# Reviewing a helical minibinder against MarR

An exposed phenylalanine, set on a helix among isoleucine, alanine and arginine side chains, marks this site on MarR, a bacterial regulatory protein from Pseudomonadota. The starting design is a 72-residue minibinder. All structures and effects on binding described here are computed rather than measured, and they may be mistaken.

Target sequence: MTRKKTSADKGLDFGILPSLAGYQLRLAQIAIFRDFAAALGEFDVTPGLFGVIVIIDANPGLKQSELARAAHLDRSTVVSVIDNLERRRLVERRPAENDRRSNALVLTPDGIALLKKLKRRVGEHEKRLVEHLSEEERVTLVTLLQKIFPEQR

Starting binder sequence: MTKKELKFLAKILIEHAQFHKFMTKSPKKKKQFREIMKIAREQKRLVPKLTEEESLDEFDKIHDMIQEVASQ

Here is the predicted structure of the unmutated complex.
Amino acid sequence: MTRKKTSADKGLDFGILPSLAGYQLRLAQIAIFRDFAAALGEFDVTPGLFGVIVIIDANPGLKQSELARAAHLDRSTVVSVIDNLERRRLVERRPAENDRRSNALVLTPDGIALLKKLKRRVGEHEKRLVEHLSEEERVTLVTLLQKIFPEQR
Amino acid sequence: MTKKELKFLAKILIEHAQFHKFMTKSPKKKKQFREIMKIAREQKRLVPKLTEEESLDEFDKIHDMIQEVASQ
């Protein structure tokens, strides 16, 4: 949900700002966060935490160190995140197959069930973001963003 | 937005600042992102005492601070 402009803003000249990709991305980012908060707040799963759950689901048995690198989390943060998910019974820690001191991560049945609901809600959120775009335009947008920020995954 | 949703938006902004803190190699920027996170946590605590508009204004400022530090 985009922050509504005030009536004072409607008469102002914003100069070159509307033509700048950085300006548009900044406005889009906070609007995306507002819509995500309204749509998914009841699950208490932030965009970053959603990404963590998705990565664990796609890579059953992933080690904590590998998750930290993939999700761009420092060591203490990844421990905290996994502790939270384990308390919520969404993730299990298991001794890694070839290193019993390291934890291998899997989603529980409850974690898998939650992820299905989250994917549906994220899908609805994504539909709202792109409701005025054709499918071709949506694909082009993603492609163009990847060109601007080539190291994102 | 409900108060619960506004508090959750604050959590999203804290997470966003934390991501940027991790990505930068600059100790100065890491310190700046830590300060922004403190500001965001305080604004989260203030949500029950503020109007929706007041909270959203503060969240916009927090987001701007993150983007300004990230862009330097």

The phenylalanine is target F33, and binder helix 1 covers it with L9, I12, L13 and H16. That helix also runs past the target's loop from D44 to T46, while binder helix 3 faces target R26, I30 and R34. Each variant is made from the template, meaning the best design so far, and is compared with it. Changes always refer to binder residues.

## 1. L9E/E53Q

L9E/E53Q scores far below the template. Binder L9 lies against target F33, R34 and A37, whereas E53 in helix 3 only grazes target R3. The variant has no reliable modelled pose. Burying a carboxylate in place of leucine is the likelier cause, although the changes are not tested separately.

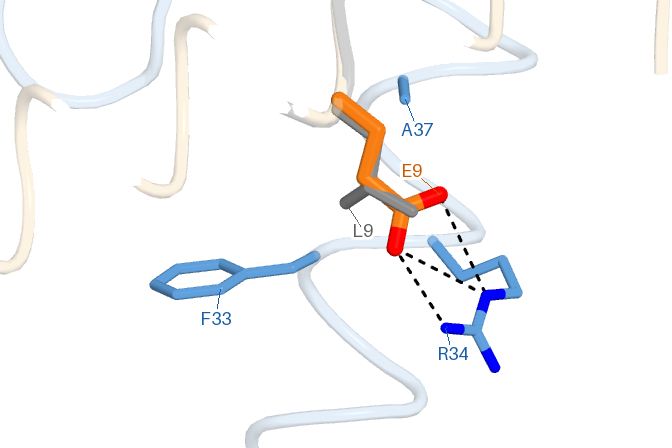
L9E beside target F33, R34 and A37, with the old side chain in gray, the new one in orange and target residues in blue. These views use one predicted model apiece and draw its polar contacts as dashes; only those that persist from model to model count as bonds in the text.

## 2. H63Y/Q67H

Predicted affinity is higher with H63Y/Q67H, which becomes the template. In helix 3, H63 touches target R26 and I30, and tyrosine extends that contact to Q29 and F33. Binder Q67 brushes target R26, while H67 finds no steady partner. Binder D60 also loses its salt bridge to target R3. The larger ring's wider coverage plausibly outweighs that loss, but the gain belongs to the pair.

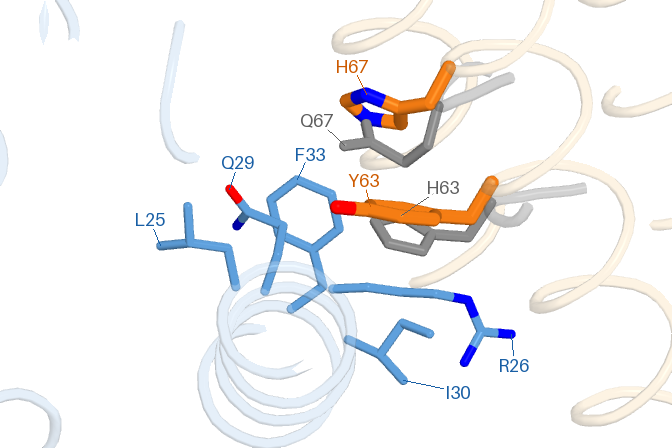
H63Y/Q67H with target R26, Q29, I30 and F33.

## 3. L9I/E15D

L9I/E15D is predicted to bind much more weakly, and the variant cannot be placed on the target with confidence. In the template, E15 of helix 1 hydrogen-bonds to target T46 and to the backbone of G48 and L49. Aspartate is a methylene shorter and may not reach them. Isoleucine branches closer to the backbone than L9 and may fit less well over target F33, so either change could be responsible.

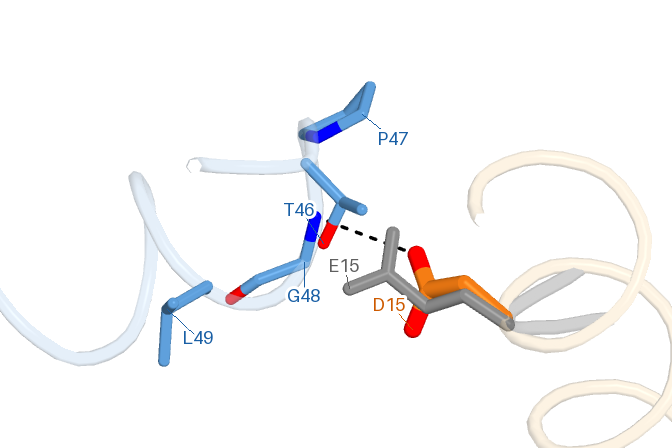
E15D with target T46, P47, G48 and L49.

## 4. M23R/L56I

In silico, M23R/L56I underperforms by a wide margin. M23 in helix 1 rests on target H72, and L56 in helix 3 rests on target R34. No dependable complex emerges to show what replaces these contacts. A new positive charge or an altered branch point could disturb packing, but the old contacts do not explain so large a loss.

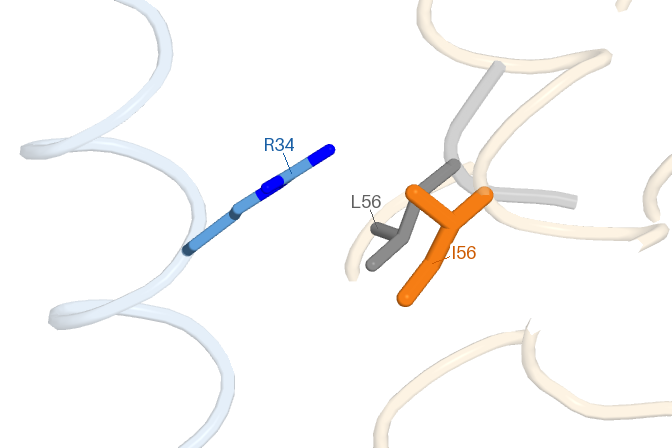
L56I next to target R34.

## 5. M1N/E15D

M1N/E15D has far lower predicted affinity, and its pose is uncertain. Binder M1, in the N-terminal loop, makes only glancing contact with target R34 and A37. With so little to lose there, suspicion falls on shortening E15 and disrupting its hydrogen bonds to target T46, G48 and L49.

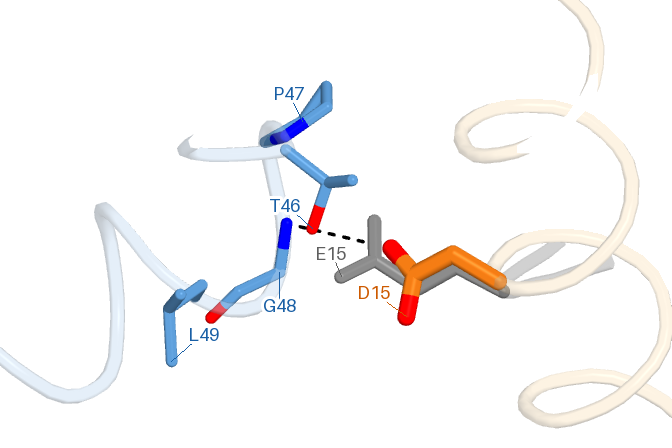
E15D beside the target segment from T46 to L49.

## 6. E5Q/E42K

E5Q/E42K scores about level with the template and is not kept. Near the start of helix 1, Q5 retains the contact E5 makes with target A38 and adds a hydrogen bond to its backbone. Binder position 42, in helix 2, has no lasting contact before or after. The added bond brings no evident benefit, perhaps because it merely replaces one with water.

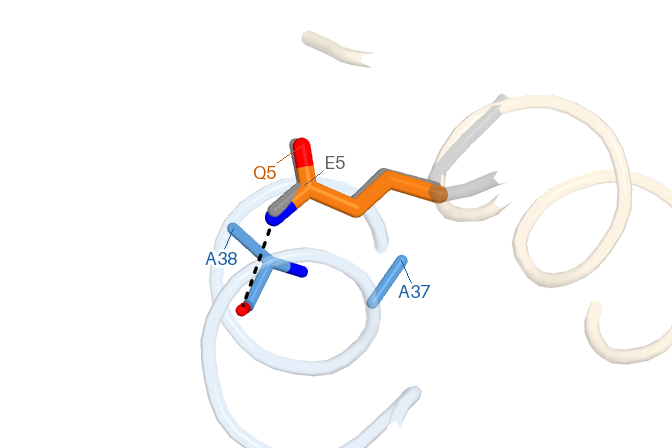
E5Q with target A37 and A38.

## 7. E15D/D60Y

With E15D/D60Y, predicted binding is much weaker, and no trustworthy pose remains. The changes put at risk both the hydrogen bonds around target T46 and the salt bridge from D60, in helix 3, to target R34. E15D has now accompanied a large loss with three different partners. That implicates the shorter acid and leaves the separate effect of D60Y unknown.

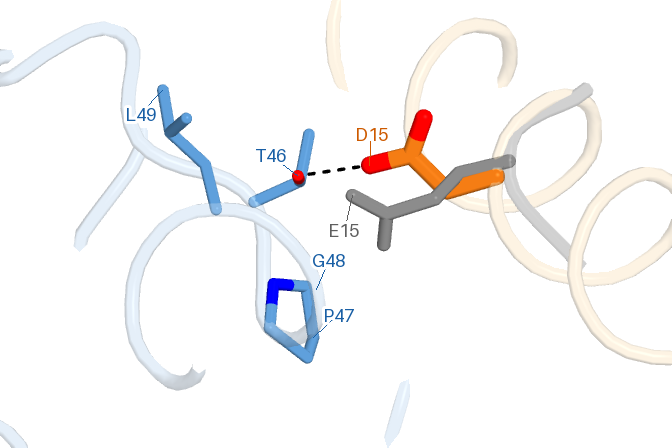
E15D facing target T46, G48 and L49.

## 8. E15F

E15F alone scores far below the template. The modelled binder no longer settles convincingly on the target, and this time position 15 is isolated. Target G48 and L49 lie at the start of a helix, where backbone NH groups typically lack partners and welcome a carboxylate. Phenylalanine cannot replace glutamate's hydrogen bonds there, which probably accounts for the loss.

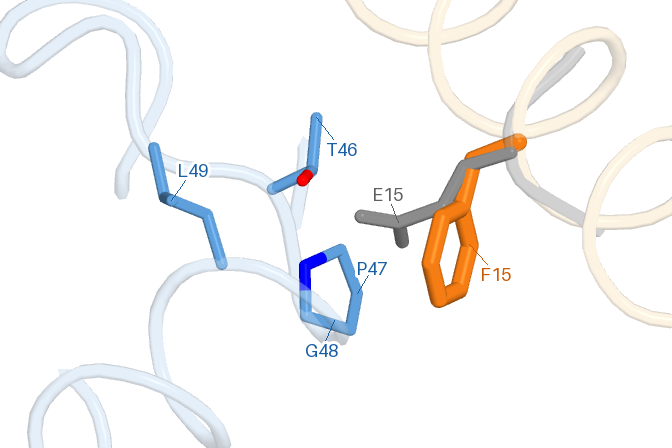
E15F laid onto the template's pose, with target T46, P47, G48 and L49.

## 9. E15N/Y63F

Predicted affinity is much lower for E15N/Y63F, whose placement is unresolved. Asparagine can form hydrogen bonds, but it lacks the reach and charge that E15 brings to target T46, G48 and L49. F63 preserves the ring that covers target I30 and F33 in the template and removes only the hydroxyl. E15N is therefore the stronger suspect, though Y63F is not cleared.

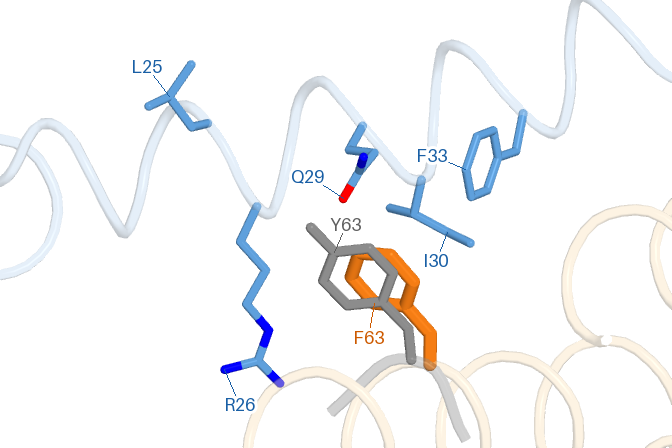
Y63F with target R26, Q29, I30 and F33.

## 10. M23Y

M23Y underperforms the template in silico. Like methionine, the tyrosine lies against target H72, and it also forms a hydrogen bond to that residue. The contacts do not explain the decline, and they show that an extra modelled bond need not mean a better design.

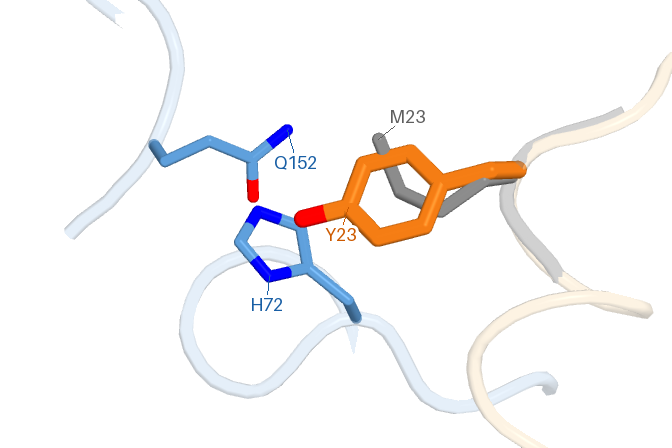
M23Y with target H72 and Q152.

## 11. L56F/Y63I

L56F/Y63I is predicted to bind more weakly. F56 still meets target R34, but I63 keeps only I30, giving up the tyrosine's contacts with target R26, Q29 and F33. Elsewhere, binder K11 gains target T46 and binder H67 gains target R26, while binder I12 loses target F36. Reduced coverage at position 63 is a reasonable explanation, although L56F may contribute.

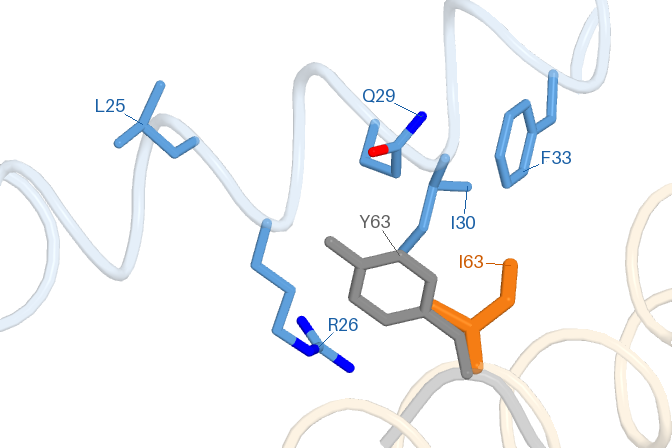
Y63I beside target R26, Q29, I30 and F33.

## 12. E15R

E15R leaves predicted affinity far lower and yields no credible bound arrangement. Arginine is longer than glutamate, positively charged and a hydrogen-bond donor, so it is presumably a poor partner for the backbone NH groups of target G48 and L49. Together with the other changes at this position, it suggests that both charge and length matter.

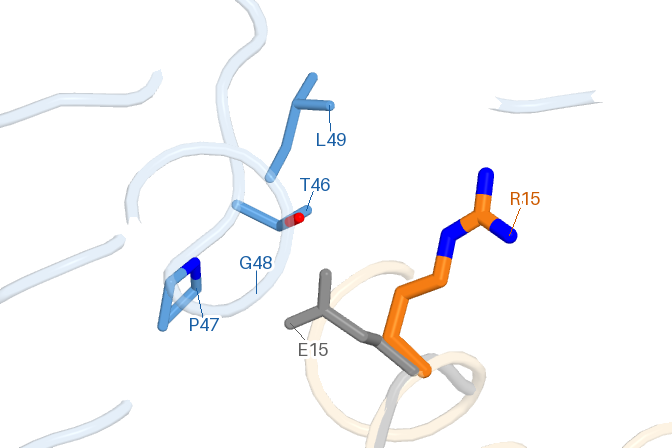
E15R laid onto the template's pose, beside target T46 through L49.

## 13. F8L/F22N

F8L/F22N strongly outperforms the template in silico, and both helix 1 changes are carried forward. L8 keeps the phenylalanine's contacts with target A37, G41, D44, V45 and T46, and adds L40. N22 retains target D74 but gives up H72 and L73. Binder E5 now also touches target A37, and binder K11 lies against target D44.

Leucine may nestle better where the target helix turns into a loop, and asparagine may suit the polar surroundings of D74. Neither change is tested alone, so the credit cannot be divided.

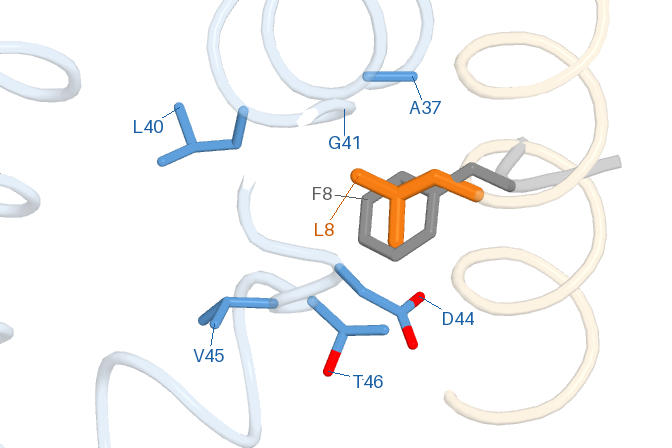
F8L among target A37, L40, G41, D44, V45 and T46.

## 14. I12Y

I12Y scores far below the new template. Binder I12 sits in the middle of the helix 1 interface, enclosed by target F33, F36, A37, T46 and P47. The variant gives no reliable pose to inspect, but a long ring with a polar tip is probably too much for this largely nonpolar hollow.

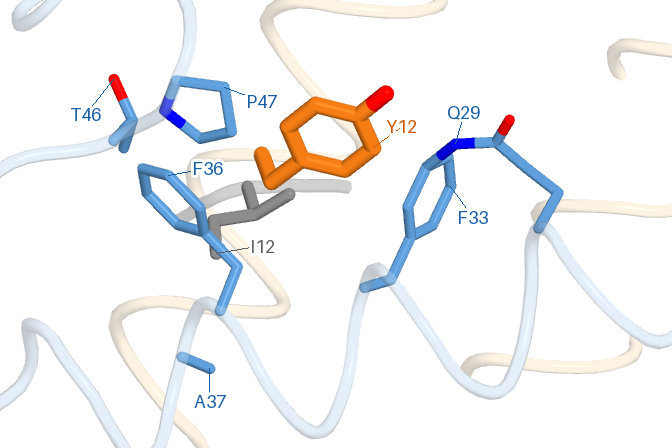
I12Y with target F33, F36, A37, T46 and P47.

## 15. E5D

Predicted affinity is essentially unchanged by E5D, so the template keeps E5. Aspartate touches target A37 and A38 just as glutamate does. Neither acid makes a specific polar interaction here, which may be why the difference in reach matters so little.

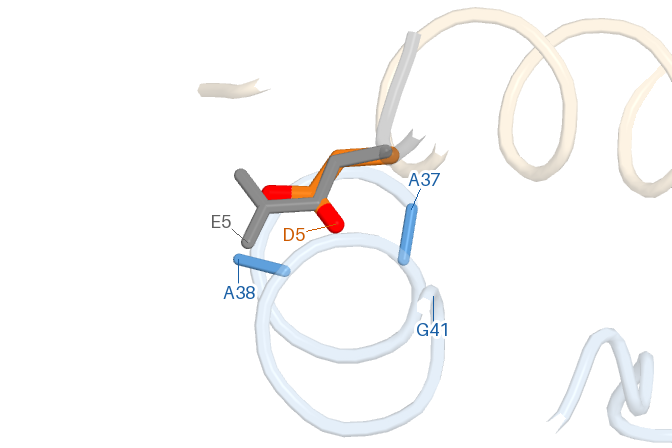
E5D with target A37, A38 and G41.

## 16. E5G

E5G is predicted to bind more tightly and is kept. Glycine gives up the side-chain packing on target A37 and A38, and only skims A37 and G41. The gains appear elsewhere: binder M1 settles on target A38, binder H16 hydrogen-bonds to target Q29, and binder Y63 hydrogen-bonds to the backbone of target R26. Since the glutamine and aspartate variants make little difference, removing the side chain altogether may be what lets the binder seat itself better.

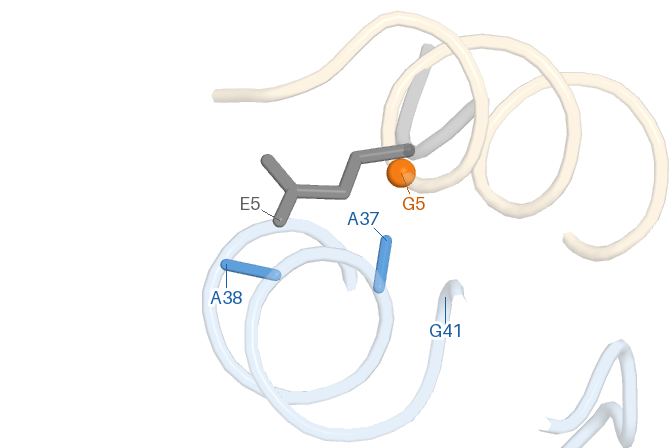
E5G beside target A37, A38 and G41.

## The final design and what the target favors

The best design overall is variant 16, which carries E5G/F8L/F22N/H63Y/Q67H. It scores far above the starting design, and its interface is predicted with confidence.

Final binder sequence: MTKKGLKLLAKILIEHAQFHKNMTKSPKKKKQFREIMKIAREQKRLVPKLTEEESLDEFDKIYDMIHEVASQ

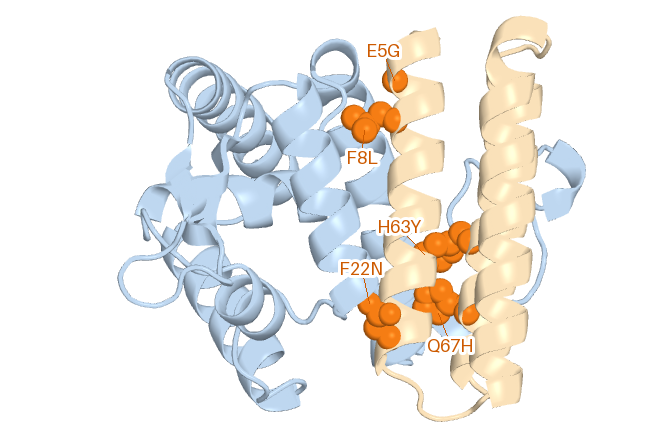
The whole final complex, with the target in pale blue, the binder in pale orange and side chains that differ from the start as orange spheres.

The predictions most clearly favor glutamate at binder position 15, where it reaches target T46 and the backbone of G48 and L49. Next to this polar anchor they favor aliphatic side chains on helix 1, with L8, L9 and I12 covering the target surface from F33 to P47. The preference for L8 is established only in combination with N22. In the final model, binder K11, H16 and Q18 add polar links to target D44, Q29 and T77 respectively, though none of these positions is varied.

On helix 3, the favored design has tyrosine at position 63, introduced together with H67, spanning target R26, Q29, I30 and F33. Binder L56 rests on target R34, and acids answer the target's arginines: D60 pairs with R3 and R34, and D64 with R26. At the edge of helix 1, glycine is the best of the residues tried at position 5.

The predictions argue against aromatic or positive residues at position 15, and against tyrosine at 12 or 23. With less certainty, because the evidence comes from paired changes, they also discourage a shorter side chain at 15, an acid at 9, loss of the ring at 63 and the combination M23R/L56I.